# Substitutions in a minibinder against a Prevotellaceae DUF3251 protein

A loop tyrosine with an acidic neighbor was the most distinctive residue of this site on the DUF3251 domain-containing protein from Prevotellaceae. Around it lay a second tyrosine and several more charged side chains, mostly on loops. The binder was a helical minibinder of 80 residues. Every structure and outcome described here was predicted by computation, and none was measured.

Target sequence: MNKIITLIMCVAFSATVSGQTVKVEDRIKTLEGDVKTLKGQIETQNGQIASMLSRLNELADRNAEYKKQLDIRQILSVTVDSVKYGVASAEGNAKTGNVVVTLMALNTGEDAYPKILHGASFNDYDGNIYQCPEDSVSVGGLSNYEVLRKNINTKIILKFTSVSANARISNLSFYGGGGTTLFSLRDIKIDWK

Starting binder sequence: SAEERRRRVSAALGELGRLLDEGERNEHLPELAAKFRPKRDEIVQRVADRGGNPTQTLVDNAEFLLEGFARKSRKILAAA

Computed backbone of the complex, before any changes:
């Protein structure tokens, strides 16, 4: 009697322990499957990351090439007749539509009048054209007919009105006698306030 | 050429001188003429300092002043 009860209790205990062990083994097997799946996902993500890094490098190289081409097309200074004209600033007032472009002119030749005293215009990237008449040009804080002294850096101020807010200068052209374009500066950002 | 430069600077300074003389006598132009006369005189002096042998820059300066005075004069007279 006691041996049969002991055997039944041992079998029941073993079945209960085996049931717990099987449940634990099933959970372990599920975790092992999940880890394998996660490893596969990590390897796929690492492959995607490597591909994205390669594409980012290609885009960075193309952006550097485009920037080089844009810098060739972007003209922030030009030398005409021994005078270097460079953009110092371009500031816009969004409330008034007034834009002030400031150039620095360095004359390395003999004293000469600047080639921009007959006015300027600029195009934006939206197809608009804005005028700076010759009377809106200031040289050295004075009139539009002032000489550039040799080896003296001189400020030239161009005033434009009625400019659309957020405009950007695609081309700034300068006029000589008879309205001919003498030279241009290109791709000048306006600092809108 | 040197002769061509002398011819051009003389022509430009001569014509500018005539326009300034007329501007000084005009009712509407004396202030403009007073601003441009010293600029012309500086170029005359710089040509003289070179023995009457102007650089191309002096030719360009003279012709640029002539055009500038003529343009500004016409604008003032049209507004009058």

The binder met the target through helix 2, helix 3 and the loop between them. Each variant was compared with the parent sequence, meaning the best design up to that point.

## Arg46 to Lys

Changing Arg46 to Lys in helix 2 was favored by the calculation. The arginine had only rested against target Asp111, whereas the lysine formed a salt bridge with it. That pairing probably outweighed the new proximity to the like-charged target Arg149 and the loss of binder Lys39's packing on target Tyr145. Lys46 was carried forward.

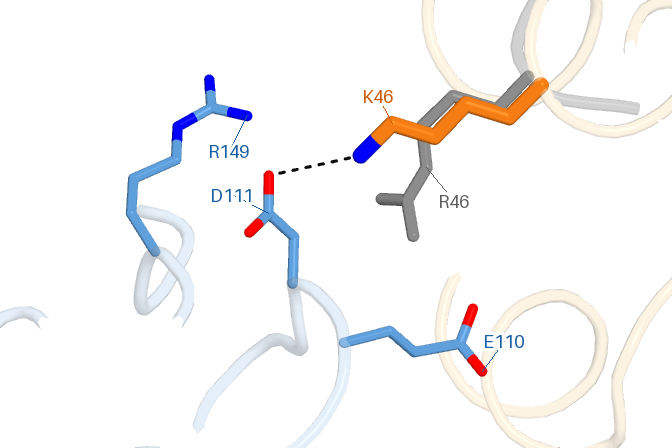
Arg46 to Lys is shown near Glu110, Asp111 and Arg149, with the old side chain gray, the new one orange and target residues blue. Only one of the repeated predictions is pictured each time, with dashes for its possible hydrogen bonds; the text goes by what most predictions agree on, which may be fewer bonds.

## Leu65 to Gln and Lys75 to Met

Two helix 3 substitutions, Leu65 to Gln and Lys75 to Met, were together strongly disfavored. In the parent, Leu65 lay against target Tyr113 and Lys75 formed a salt bridge with target Asp135. The variant could not be placed reliably on the target, so its contacts were unknown. A polar group beside the ring, the missing charge, or both may have been responsible.

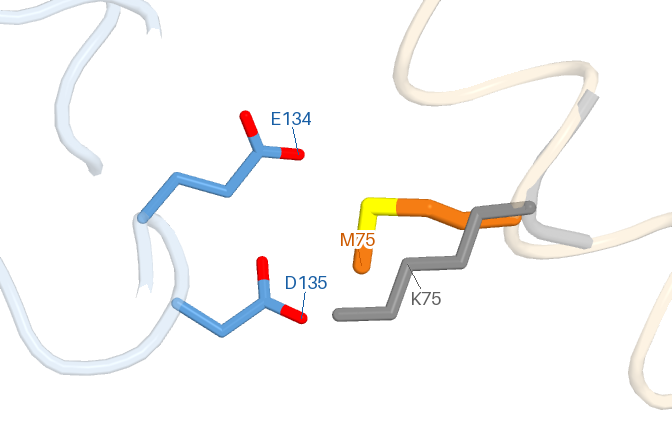
Lys75 to Met is shown near target Glu134 and Asp135, with the variant superimposed on the parent's pose.

## Leu58 to Lys

Leu58 to Lys, in helix 3, was expected to reduce affinity. The leucine had only grazed target Glu110, and the lysine made a salt bridge with it, so the contacts did not explain the result. A new charge pair was no guarantee of improvement, and Leu58 stayed.

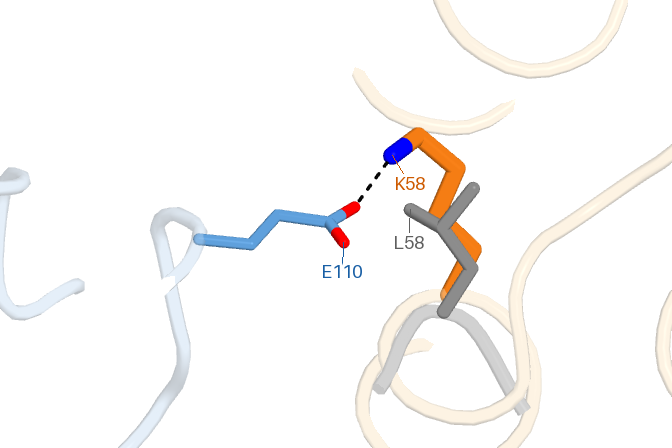
Leu58 to Lys is shown beside target Glu110.

## Thr57 to Ala

The calculation strongly disfavored Thr57 to Ala, early in helix 3. Threonine fitted against both Glu110 and Ala112 of the target, while alanine reached only Glu110. The branched side chain seemed to fill a space along this loop that a methyl group could not.

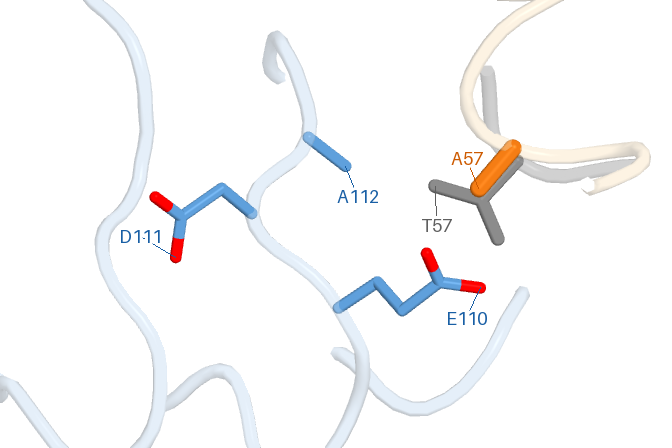
Thr57 to Ala is shown with target Glu110, Asp111 and Ala112.

## Glu67 to Asp and Arg71 to Ala

Combining Glu67 to Asp with Arg71 to Ala in helix 3 was predicted to reduce affinity. Glu67 had leaned on target Gly177, whereas the shorter aspartate only brushed target Leu117. Arg71 had packed against and hydrogen-bonded to target His118 while pairing with Glu134, and alanine kept none of this. Losing the arginine was a plausible cause, but the two substitutions were not separated.

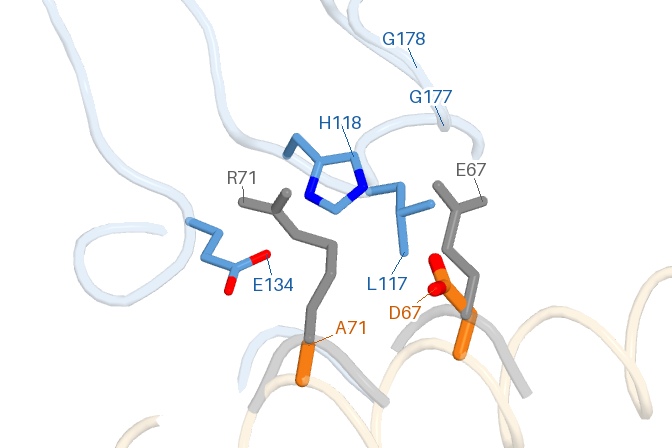
Glu67 to Asp and Arg71 to Ala are shown with target Leu117, His118, Glu134, Gly177 and Gly178.

## Thr55 to Ser and Asn61 to Asp

Thr55 to Ser in the loop, together with Asn61 to Asp in helix 3, was disfavored. Serine kept the threonine's hydrogen bond to target Glu110 but not its packing.

Asn61 had hydrogen-bonded to the backbone of target Asp111 and Tyr113. Aspartate retained the bond and packing with Tyr113 and gained a salt bridge to target Lys115, which binder Phe64 now also touched. It lost the Asp111 bond, perhaps because a carboxylate cannot donate a hydrogen bond as an amide can. Either loss could have contributed.

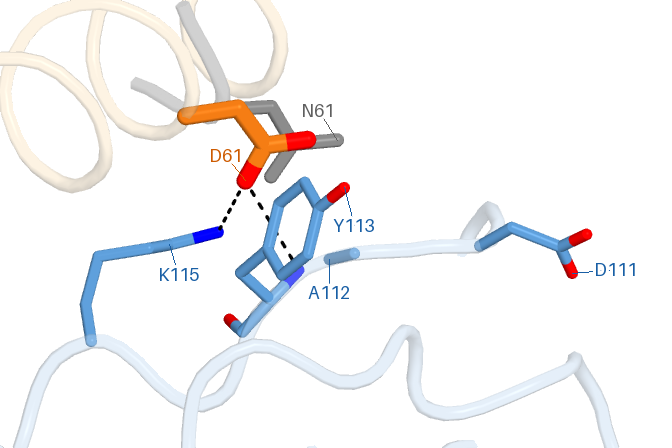
Asn61 to Asp is shown with target Asp111, Ala112, Tyr113 and Lys115.

## Thr57 to Asn and Lys75 to Met

A variant carrying Thr57 to Asn and Lys75 to Met was expected to reduce affinity. Asn57 still lay against target Glu110 and added hydrogen bonds to it and to the Asp111 backbone, but like alanine it lost Ala112. Met75 gave up the salt bridge to target Asp135 and scarcely reached that residue or Glu134. The new hydrogen bonds apparently did not offset the combined losses, and the parent was kept.

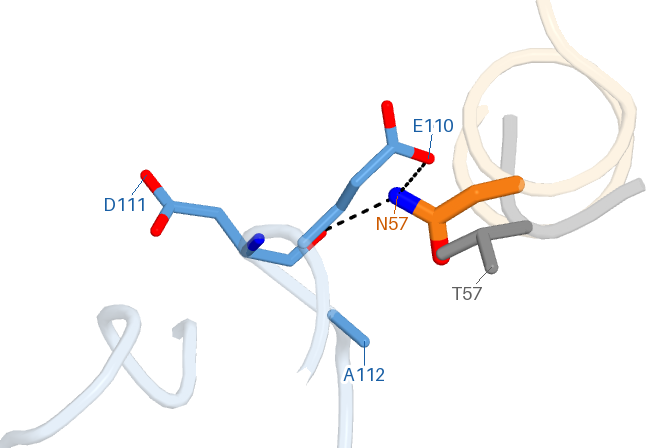
Thr57 to Asn is shown with target Glu110, Asp111 and Ala112.

## Lys35 to Phe and Lys72 to Gln

Lys35 to Phe in helix 2, paired with Lys72 to Gln in helix 3, was expected to enhance affinity. Lys35 had made no lasting contact, whereas the phenylalanine settled against target Tyr145. Lys72 had packed on that tyrosine and formed a salt bridge with target Asp135. Glutamine kept the packing and hydrogen-bonded to Glu134, Asp135 and Tyr145, as suits an amide that can both donate and accept.

Binder Asp60 and Phe64 also gained contact with target Lys115. This variant alone could not apportion the credit, and both substitutions entered the parent sequence.

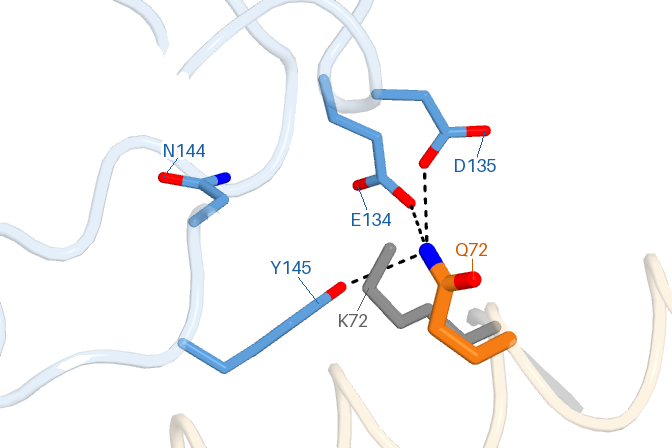
Lys72 to Gln is shown with target Glu134, Asp135, Asn144 and Tyr145.

## Lys39 to Trp

Lys39 to Trp, in helix 2, was heavily disfavored by the calculation. In this parent the lysine lay along target Tyr145, hydrogen-bonded to its backbone and formed a salt bridge with Glu146. With tryptophan, no dependable binding arrangement emerged. A bulky, neutral ring probably could not replace a flexible chain with a charged tip.

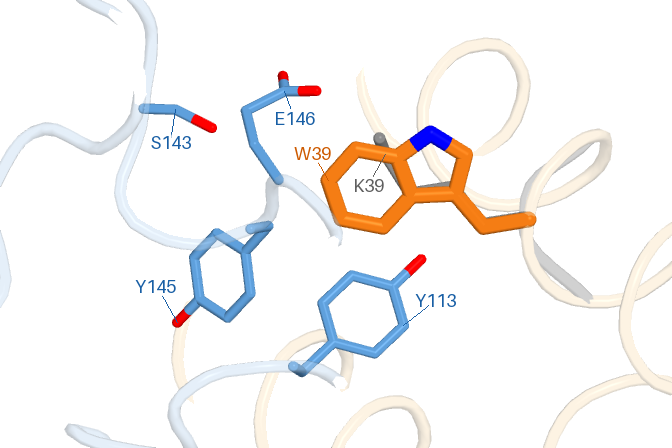
Lys39 to Trp is shown near target Tyr113, Ser143, Tyr145 and Glu146, with the variant superimposed on the parent's pose.

## Lys46 to Ile

A large reduction in affinity was predicted for Lys46 to Ile. Isoleucine removed the like-charge approach to target Arg149, but it also lost the Asp111 salt bridge and made no stable contact of its own. Farther away, binder Asp60 and Phe64 came off target Lys115, and Glu67 came off Leu117. Taken with the arginine result, this suggested that the position needed a positive charge placed to pair with Asp111.

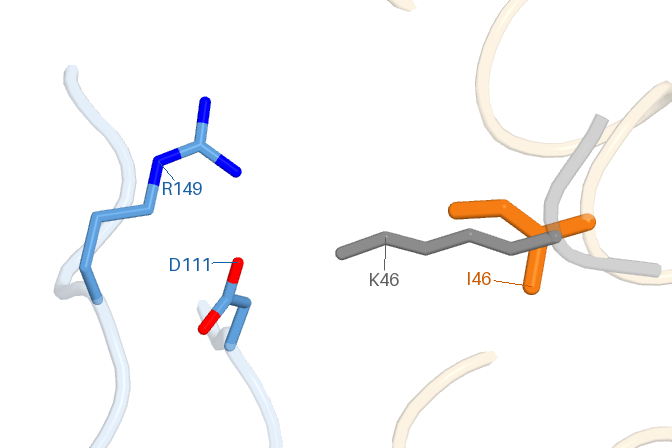
Lys46 to Ile is shown with target Asp111 and Arg149.

## Leu65 to Phe

On its own, Leu65 to Phe was strongly disfavored. The leucine's contact with target Tyr113 gave way to a complex whose orientation was too uncertain to interpret. Phenylalanine is also hydrophobic, so the position probably depended on size and shape as well as nonpolar character.

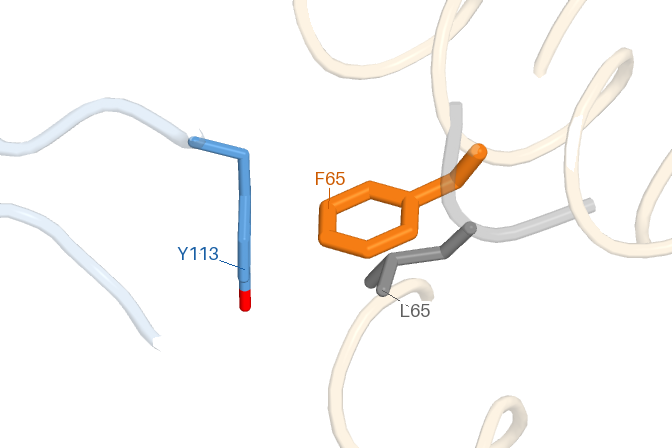
Leu65 to Phe is shown beside target Tyr113.

## Gln72 to Lys

The reversion Gln72 to Lys was expected to reduce affinity sharply. Lysine regained its salt bridge with target Asp135 and still touched Tyr145, but the glutamine's hydrogen bonds disappeared. Binder Phe35 also lost Tyr145, and Lys75 lost a salt bridge to target Glu134. This isolated the value of Gln72 with Phe35 present, and suggested that the amide helped position neighboring contacts. The parent kept glutamine.

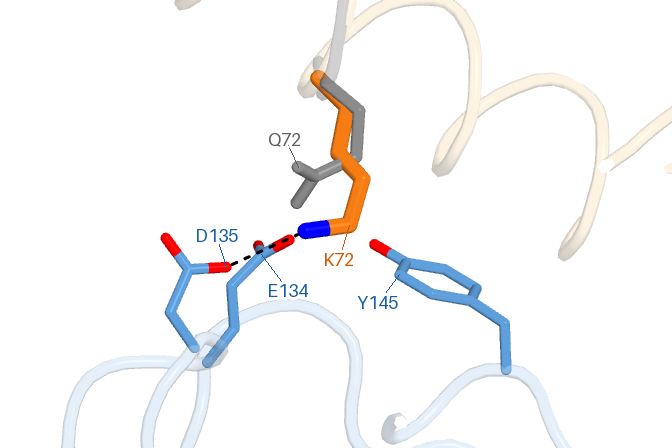
Gln72 to Lys is shown with target Glu134, Asp135 and Tyr145.

## Leu65 to Met and Glu67 to Ser

Leu65 to Met with Glu67 to Ser was disfavored by a wide margin. Methionine still met target Tyr113, but serine hardly reached target Leu117, on which the glutamate had rested. Binder Arg71 also lost Leu117, and Lys75 lost its pairing with target Glu134. The shorter residue at 67 or the altered shape at 65 may have loosened this stretch of helix 3.

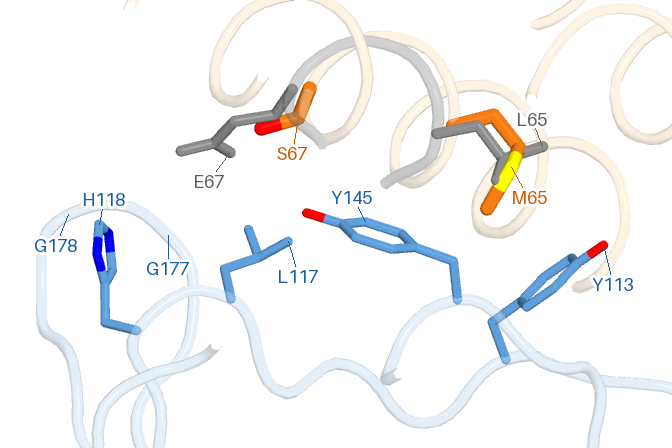
Leu65 to Met and Glu67 to Ser are shown with target Tyr113, Leu117, His118, Tyr145, Gly177 and Gly178.

## Glu42 to Asp and Asp60 to Asn

Glu42 to Asp in helix 2 and Asp60 to Asn in helix 3 were jointly expected to reduce affinity greatly. Glu42 had formed a salt bridge with target Arg149 despite lying near the like-charged Asp111. Aspartate, a methylene shorter, held no consistent contact.

Asn60 largely withdrew from target Lys115, binder Phe64 lost that residue too, and Lys75 lost target Glu134. Reduced reach at 42 and the missing charge at 60 were both plausible causes.

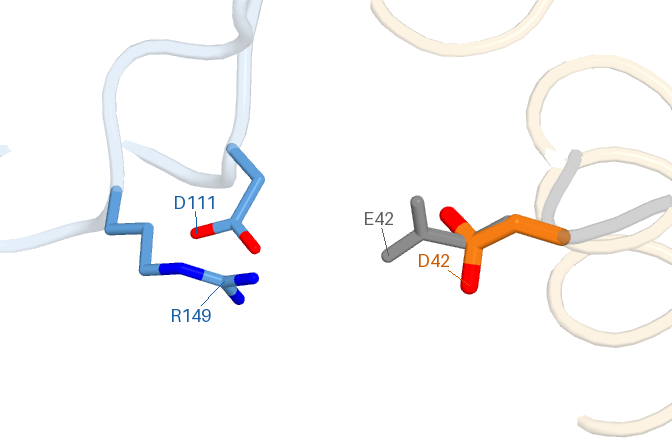
Glu42 to Asp is shown with target Asp111 and Arg149.

## Thr55 to Ala

The calculation strongly disfavored Thr55 to Ala. Threonine had both hydrogen-bonded to target Glu110 and nestled against it, and alanine did neither. This loop residue appeared to anchor one end of the interface.

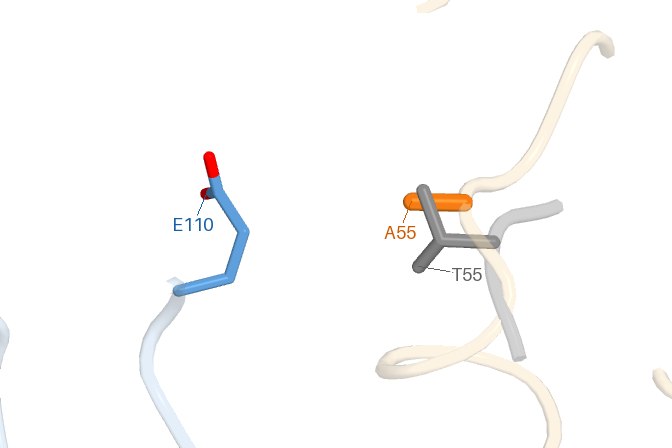
Thr55 to Ala is shown beside target Glu110.

## Thr55 to Ser

Thr55 to Ser, this time alone, was predicted to reduce affinity, though less than alanine had. The hydroxyl preserved the hydrogen bond to target Glu110, while the packing was lost. The order of threonine, then serine, then alanine implied that the hydroxyl and the methyl group each contributed.

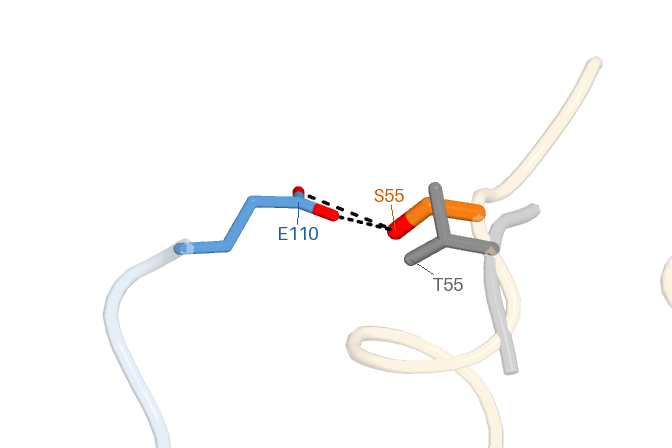
Thr55 to Ser is shown beside target Glu110.

## Thr55 to Ser and Gln72 to Lys

Together, Thr55 to Ser and Gln72 to Lys were strongly disfavored. Ser55 again kept only the hydrogen bond to target Glu110. Lys72 stayed against target Tyr145 but traded the amide's hydrogen bonds for a salt bridge to Asp135, and binder Lys75 lost target Glu134. Each substitution had been disfavored alone, and neither appeared to compensate for the other.

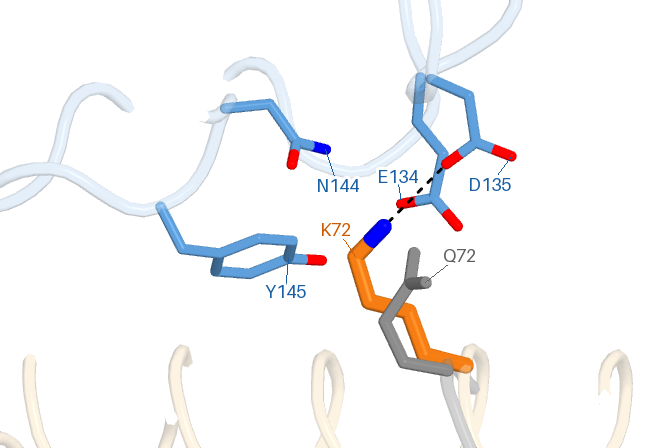
Gln72 to Lys is shown with target Glu134, Asp135, Asn144 and Tyr145.

## The resulting design

The best design overall carried Lys35 to Phe, Arg46 to Lys and Lys72 to Gln. The calculation favored it greatly over the starting binder and predicted its interface with confidence.

Final binder sequence: SAEERRRRVSAALGELGRLLDEGERNEHLPELAAFFRPKRDEIVQKVADRGGNPTQTLVDNAEFLLEGFARQSRKILAAA

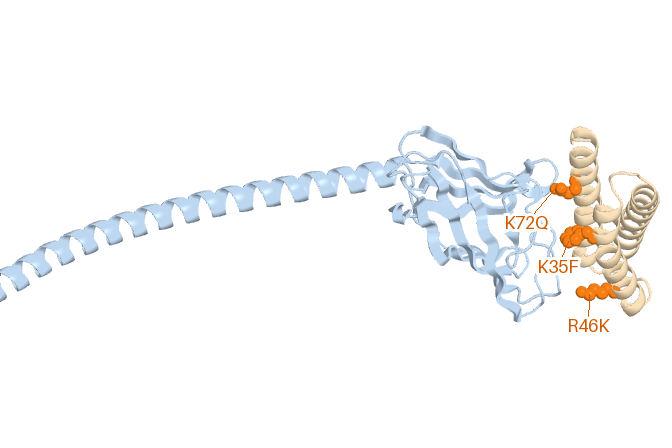
The whole final complex is shown with the target pale blue, the binder pale orange and the side chains that differ from the start as orange spheres.

## What the predictions favored on this target

The predictions favored surrounding target Tyr145 with both nonpolar and polar partners. Binder Phe35, Phe36 and Phe64 packed on it, Lys39 bound its backbone and the adjacent Glu146, and the Gln72 amide linked it to Glu134 and Asp135. Phe35 was never introduced alone, so its own contribution remained uncertain. At target Tyr113, leucine was preferred at binder position 65, alongside Phe64 and the backbone hydrogen bonds of Asn61.

Along the target loop from Glu110 to Ala112, the calculation favored threonine at binder positions 55 and 57 and lysine at 46. Variants with paired substitutions gave weaker support for a long acid at 42 facing Arg149, aspartate at 60 beside Lys115, a long side chain at 67 beside Leu117, and basic residues at 71 and 75 facing Glu134 and Asp135.

The predictions argued against large aromatic rings at 39 and 65, smaller side chains at 55 and 57, and isoleucine at 46. They also disfavored lysine at 58 and 72, even though it formed a salt bridge at each. On this acidic site, a positive charge appeared to help only where the side chain also fitted its surroundings.